Antibody Fv design against a GSKIP domain-containing protein from Russulaceae

The binder covers a surface of this GSKIP domain-containing protein formed by the end of an early helix, the loop and strand after it, a second loop and a long C-terminal helix. Alanines and other nonpolar residues lie there among charged side chains.

Target sequence: MNQVAEFYRRELEQALKEQAFGISRSELIRSDEHEAEATITLLEGNTINVVLSSAGHKVLDQEIFYETLDDLLSSTSPAYAAKRVETLMARLQGLADEKGS

Starting design: VH: EVQLQESGPSLVKPSQTLSLTCSVTGDVDIYDYWSWIRKFPGNKLEYMGYIDYDDDTIYHPSLKSRISITRDTSKNQHYLQLSSVTTEDTATYYCANHNNGYWGEGTLVTVSA VL: DIVLTQSPATLSVTPGDSVSLSCRASQSISILLHWYQQKSHESPRLLIKYAEYSNSGIPSRFSGSGSGTDFTLSINSVETEDFGMYFCQQDYSTPYTFGGGTKLEIK

Backbone model:
Amino acid sequence: MNQVAEFYRRELEQALKEQAFGISRSELIRSDEHEAEATITLLEGNTINVVLSSAGHKVLDQEIFYETLDDLLSSTSPAYAAKRVETLMARLQGLADEKGS
Amino acid sequence: EVQLQESGPSLVKPSQTLSLTCSVTGDVDIYDYWSWIRKFPGNKLEYMGYIDYDDDTIYHPSLKSRISITRDTSKNQHYLQLSSVTTEDTATYYCANHNNGYWGEGTLVTVSA
Amino acid sequence: DIVLTQSPATLSVTPGDSVSLSCRASQSISILLHWYQQKSHESPRLLIKYAEYSNSGIPSRFSGSGSGTDFTLSINSVETEDFGMYFCQQDYSTPYTFGGGTKLEIK
């Protein structure tokens, strides 16, 4: 029962960590057994609120749900979309350079 | 806002290892990327590489065999080591926050016999 | 490596003039182009990020435009504190690269 209460918090925190390359800053501001909410400062400089629930990710006060946070950010932030491609290529190059490090 | 400050020797002999420290203060984000850039005589800038929040590094291919970027999050410091230096490594060295574009003041390192 | 070509190399102007600085990439870099200012004896300062977005605290007389291969930094009504070096930088593909710079100087 306590694990259900932490599920959305943990999932949103992990998703935010994975998206750090493509956002300026984030802060989880609330969570319960049904949802978690965070503020995200976009690379463009503006701030959005994102809610994760069983329905997926959404921008607060919008009706569209996304399966993943990266889909939400790709639709919301042109700088994120451009940077995501760069970051994937850089991570692939880093793995090749380390040769199994 | 963050403030960055480079420290280390200003004179290094050829074939030695150049070691620099970047000390970071202010509102540090634990997910930021930390980079080293150098400016050669003649105003040419070279992005040497970065270290991310998972300690993954990306290095300029020409430096890959002799560069190391590391960090100590408990001290808010990151470090540059460049081995086997030559006079062509003479430059002003900057550390920077890649995400937000803050740079340190820079430190001139001269490589000479 | 992606080459960024800045022009002109030197731009001499009178305070109050409006100017444009060019940065051309050797291949498309989307909007992953950033503009820095470096005055004598100072560290570089980020002016414009992602081609067109002003960094926090940057005067509104600075603006950026472009995508793909051609990018422009515009300064409306140059002020005396604006003289110095201007660099573009790409983070589309490693190794990340800088342009050779444009020197903005008083006429």

All structures and outcomes here are computed predictions, and none has been checked by experiment. Numbering is sequential along each chain. Binder residues carry the label VH or VL, and unlabelled residues belong to the target.

1. The first step, VL I31A/Y50L, shrinks the side chains resting on Pro78 and Ala79 and on Leu43 and Ala79, respectively. The variant ranks far worse than the starting design. It cannot be placed reliably on the target, perhaps because this nonpolar patch needs fuller cover.

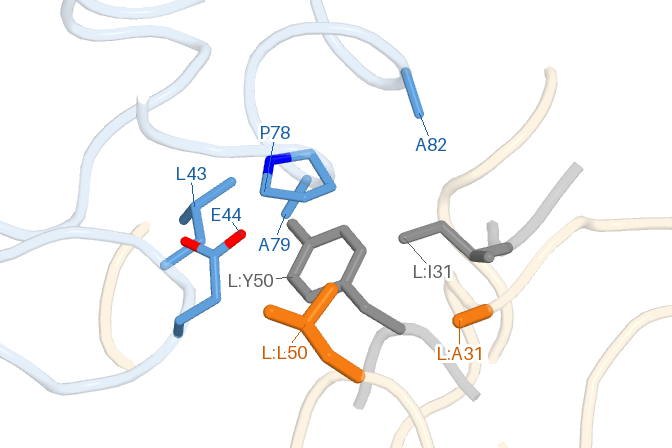
VL I31A/Y50L near Leu43, Pro78 and Ala79, with old side chains gray, new ones orange and target residues blue. Only one of the repeated predictions is pictured each time, with dashes for its possible hydrogen bonds; only those that persist from model to model count as bonds in the text.

2. VH Y53I replaces a tyrosine that hydrogen-bonds to the Lys17 backbone and touches Ala20, while VL T94L replaces a threonine grazing Glu86. The ranking is essentially unchanged, so the starting design stays. The isoleucine lies against Lys17, the leucine reaches Ala90, and VH Tyr33 and VH Asn99 gain hydrogen bonds to the target's loop backbone, possibly offsetting the lost bond.

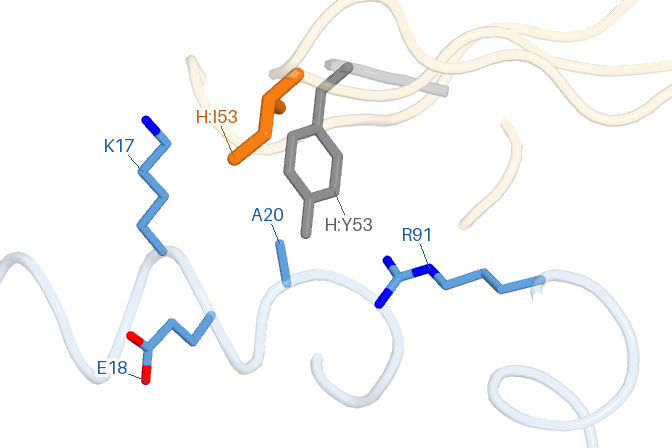
VH Y53I beside Lys17 and Ala20.

3. VL I31L/L32Y alters neighbours on the long helix, the first covering Pro78 and Ala79, the second Ala82, Lys83 and Glu86. Predicted binding is far weaker. No dependable complex emerges; a reshaped branch and a bulky ring may fit poorly against the helix.

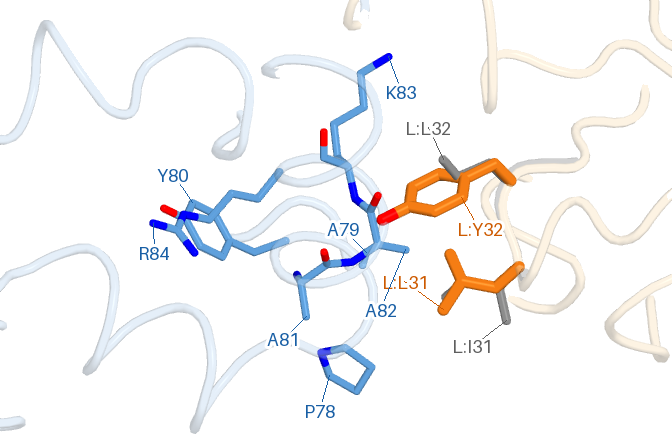
VL I31L/L32Y overlaid on the earlier pose, near Pro78, Ala79, Ala82 and Lys83.

4. VH D27Y/Y53I with VL Y53R changes, in order, the salt-bridge partner of Arg25, the tyrosine at Lys17 and Ala20, and the ring against Glu44. This ranks far worse, and its placement is uncertain. Since VH Y53I is tolerated in step 2, the other edits are likelier causes.

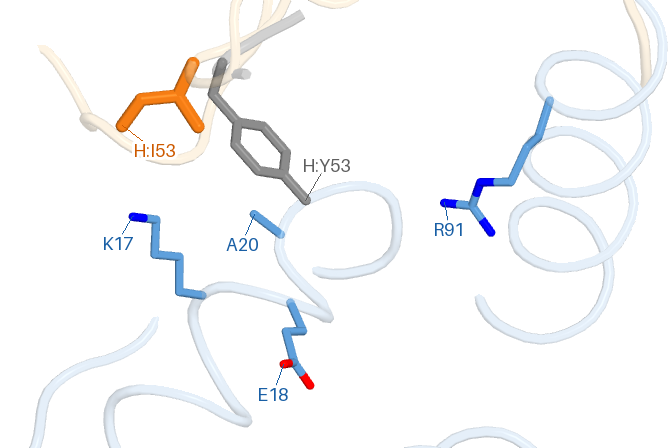
VH Y53I with Lys17, Glu18 and Ala20.

5. In VH D29Y/Y31W/N99T, the outgoing aspartate only brushes Ser24 and Arg25, the tyrosine rests on Lys17 and Ala20, and the asparagine skims Ala20. The design ranks better and becomes the running best. VH Tyr29 lies along Arg25 and hydrogen-bonds to Ser26, VH Trp31 spans Glu13, Leu16 and Lys17, and VH Thr99 bonds to the Ser24 backbone. Broader cover of helix and strand probably helps, though no single edit can take the credit.

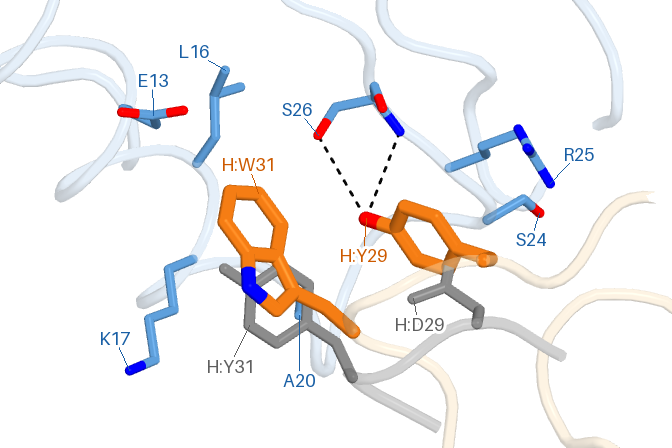
VH D29Y/Y31W with Glu13, Leu16, Lys17, Arg25 and Ser26.

6. VH Y53G and VL Y50H/Y96W replace the tyrosines on Lys17 and Ala20, on Leu43 and Ala79, and loosely beside Lys83 and Glu86. The result ranks far worse than the running best. Its geometry is unreliable, but lost nonpolar packing is a plausible cause: glycine has no side chain, and histidine is smaller and more polar than tyrosine.

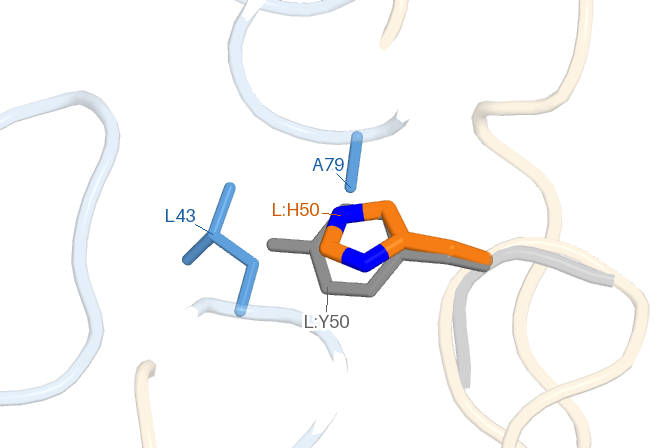
VL Y50H overlaid on the earlier pose, beside Leu43 and Ala79.

7. VL L32K/D91E exchanges the leucine on Ala82 and Lys83 and lengthens the aspartate salt-bridged to Lys83. The variant is predicted to bind much more weakly. No clear binding mode appears; the new lysine may repel Lys83, and glutamate may overshoot the bridge.

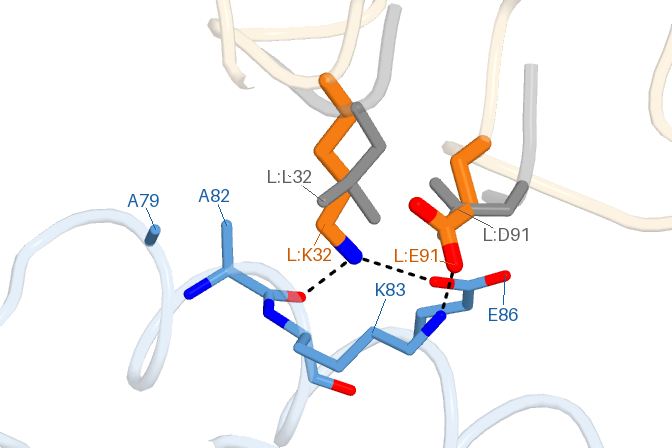
VL L32K/D91E near Ala82, Lys83 and Glu86.

8. VH Y29N/T99N removes the ring at Arg25 and Ser26 and reverts the threonine bonded to Ser24. It ranks worse. VH Asn29 still meets Arg25, but the hydrogen bonds from both positions disappear and VH Trp31 leaves Glu13, suggesting a looser hold on strand and helix.

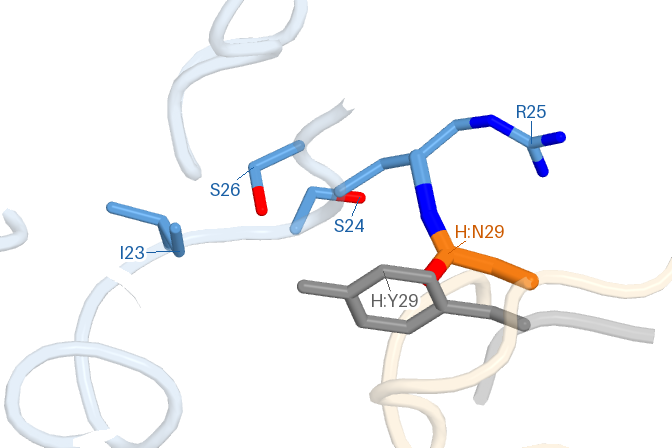
VH Y29N beside Ser24, Arg25 and Ser26.

9. VH I30K/D32A edits two CDR-H1 residues with no consistent target contact. Binding is predicted to be tighter, and this becomes the running best. VH Lys30 forms a salt bridge with Glu13, while VH Ala32 finds no steady partner. VH Asn100 gains a hydrogen bond to Ser24 as VH Thr99 loses its own. The new charge pair is a likely reason, although removing the aspartate may also contribute.

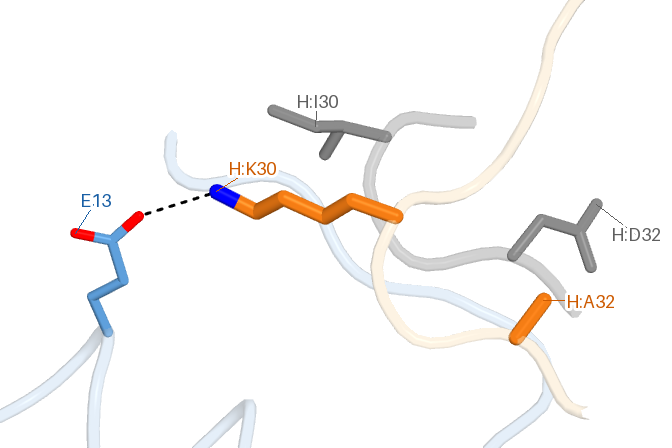
VH I30K/D32A with Glu13.

10. VL I31D/Y96I replaces the isoleucine on Pro78 and Ala79 and the tyrosine now hydrogen-bonded to Lys83 and Glu86. The pair ranks far worse, with no trustworthy pose. Pressing a carboxylate against nonpolar residues probably strips away its water with little in return.

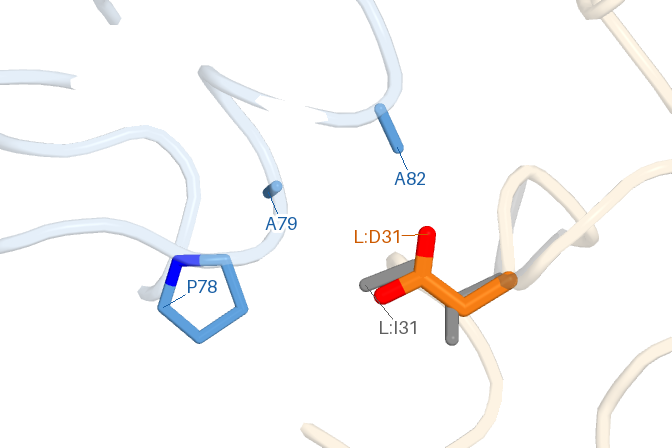
VL I31D overlaid on the earlier pose, near Pro78, Ala79 and Ala82.

11. VH Y29E and VL I31T/Y92D change the ring on Arg25 and Ser26, the isoleucine on Pro78 and Ala79, and a tyrosine just reaching Glu86. Predicted binding weakens. VH Glu29 touches Arg25 without a salt bridge and loses Ser26, VL Thr31 merely grazes Ala82, and VL Asp92 stays marginal. The bridge from VH Lys64 to Asp97 also goes. Reduced packing may account for the decline.

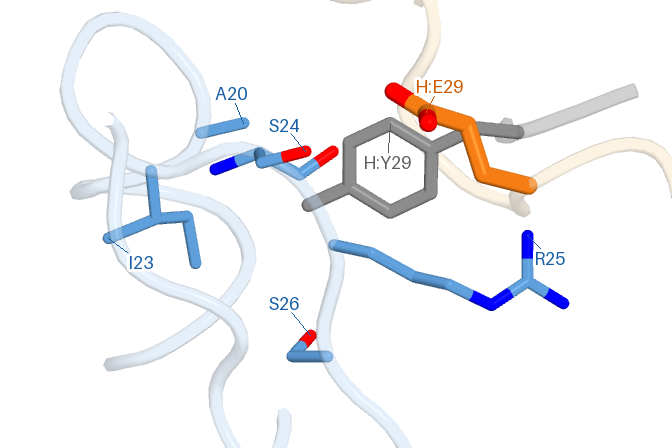
VH Y29E near Arg25 and Ser26.

12. VH I58S and VL Y92N/Y96D replace an isoleucine skimming Ala90 and Gly94, the tyrosine grazing Glu86, and the tyrosine bonded to Lys83 and Glu86. The variant ranks about level and is not kept. VH Ser58 and VL Asp96 make no lasting contact, VL Asn92 remains peripheral, and VH Lys64 loses its bridge to Asp97. The contacts do not explain why these losses cost so little.

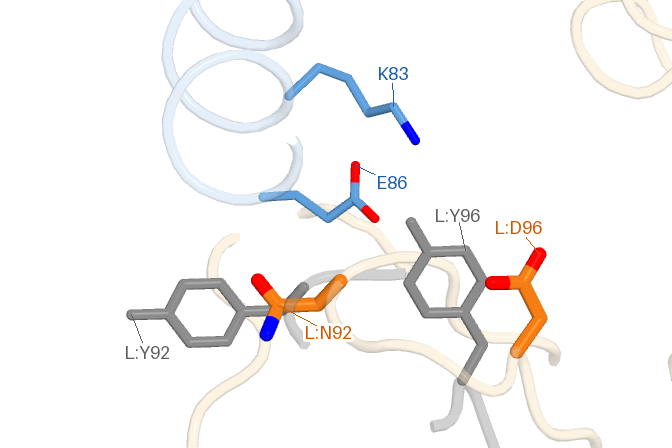
VL Y92N/Y96D with Lys83 and Glu86.

13. VH Y29N/W31Y swaps the tyrosine on Arg25 and Ser26 and the tryptophan across Glu13, Leu16 and Lys17. It ranks far worse. VH Asn29 disengages, VH Tyr31 moves to Arg25, and VH Lys30 trades Glu13 for the target's Glu27, close to the like charge of Arg25. The bridges to Arg25 and Asp97 break. Together, the larger rings seem to keep CDR-H1 in register.

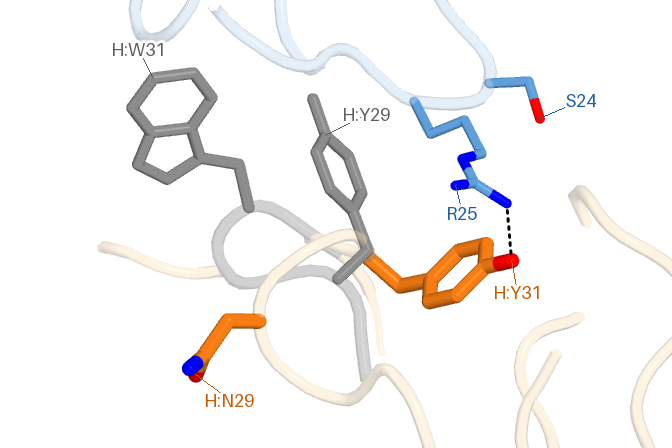
VH Y29N/W31Y near Ser24 and Arg25, with the old binder overlaid on the new pose.

14. VH W31Q with VL L32D/Y92N puts polar groups in place of that tryptophan, the leucine on Ala82 and Lys83, and the tyrosine near Glu86. Much weaker binding is predicted. The complex is too uncertain to read, though packing on both helices probably suffers.

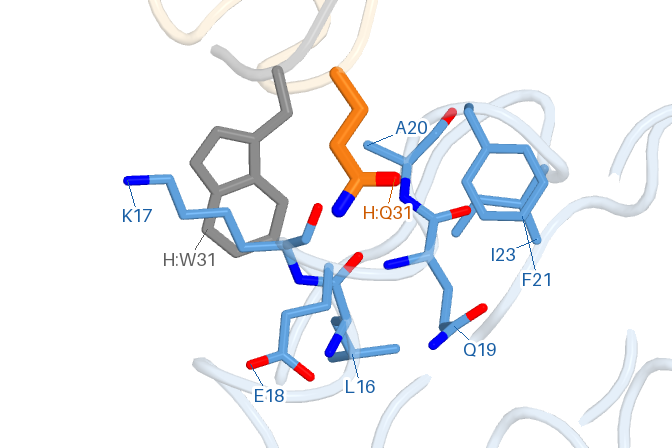
VH W31Q overlaid on the earlier pose, near Leu16, Lys17 and Ala20.

15. VH Y29S shortens the residue on Arg25 and Ser26, and VL Y92I/S93L changes two that only brush Glu86. This design ranks far worse. VL Ile92 stays marginal and VL Leu93 reaches Met89, but VH Ser29 loses the strand. The bridges to Arg25 and Glu13 vanish while VH Ala32 meets Ala20 and VH Tyr33 meets Lys83, suggesting that CDR-H1 slips without the ring.

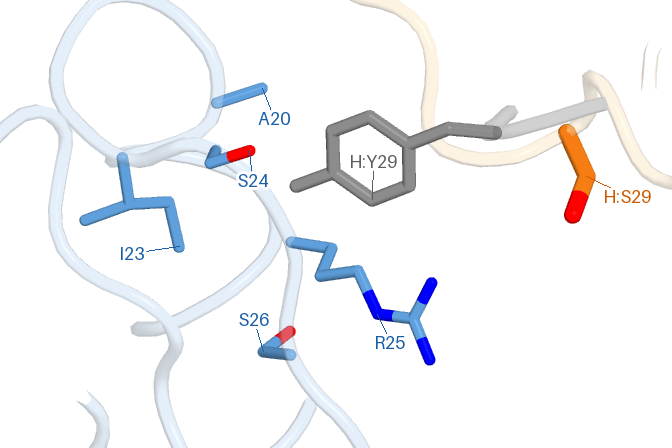
VH Y29S with Ser24, Arg25 and Ser26.

16. VH K30S and VL K49L/Y50H replace the lysine paired with Glu13, a framework lysine skirting Leu43 through Gly45, and the tyrosine on Leu43 and Ala79. The ranking is far worse, and no convincing arrangement results. Either the missing charge pair or the histidine, shared with step 6, could be responsible, and the framework edit cannot be excluded.

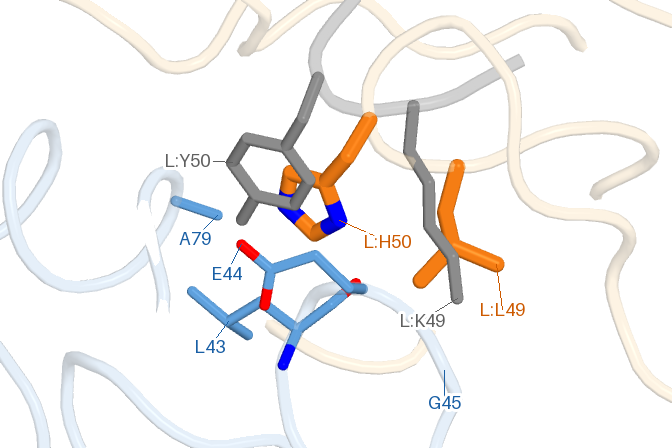
VL K49L/Y50H near Leu43, Glu44, Gly45 and Ala79.

17. VH Y29F takes the hydroxyl from the tyrosine bonded to Ser26, and VL T94S trims a residue grazing Glu86. Predicted binding hardly changes, and the running best stays. VH Phe29 lies across Ser24, Arg25 and Ser26, VL Ser94 remains peripheral, and VH Asn100 gains a bond to the Ser24 backbone. The ring appears to matter more than its hydroxyl.

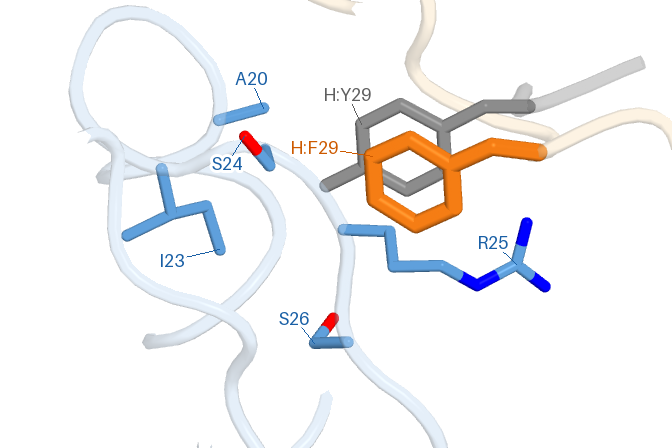
VH Y29F beside Ser24, Arg25 and Ser26.

The best design overall comes from step 9. It carries VH D29Y/I30K/Y31W/D32A/N99T with VL unchanged, has a confidently modelled interface, and ranks far better than the start.

Final design: VH: EVQLQESGPSLVKPSQTLSLTCSVTGDVYKWAYWSWIRKFPGNKLEYMGYIDYDDDTIYHPSLKSRISITRDTSKNQHYLQLSSVTTEDTATYYCANHTNGYWGEGTLVTVSA VL: DIVLTQSPATLSVTPGDSVSLSCRASQSISILLHWYQQKSHESPRLLIKYAEYSNSGIPSRFSGSGSGTDFTLSINSVETEDFGMYFCQQDYSTPYTFGGGTKLEIK

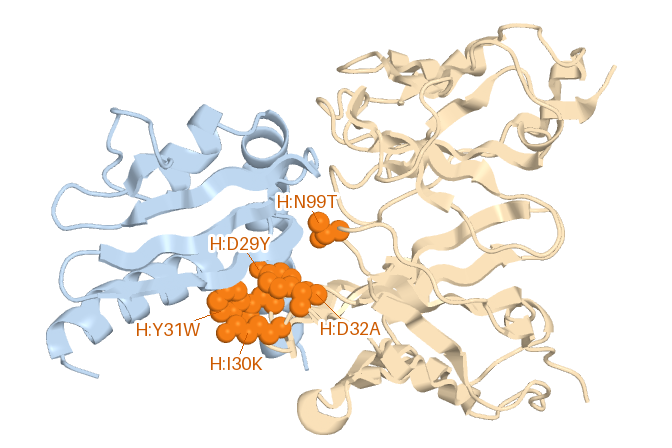
The whole final complex, with the target pale blue, the binder pale orange and side chains that differ from the start as orange spheres.

The predictions favor a CDR-H1 that spans the early helix and the strand: tyrosine or phenylalanine at VH 29 against Arg25 and Ser26, and tryptophan at VH 31 across Glu13, Leu16 and Lys17. Complementary charges accompany these rings, with VH Asp27 facing Arg25 and VH Lys30 facing Glu13. Designs that trade the VH 29 ring for a small polar or acidic residue all rank worse.

On the light chain, they favor aliphatic VL Ile31 and VL Leu32 on the long helix, aromatic VL Tyr50 over Leu43 and Ala79, and the short acid VL Asp91 at Lys83. Added charge, greater polarity and changes of shape are best avoided here, although these positions are only ever edited alongside others. VH Tyr53 and VL positions 92, 94 and 96 appear more forgiving, since each is replaced in at least one design with little change in predicted binding.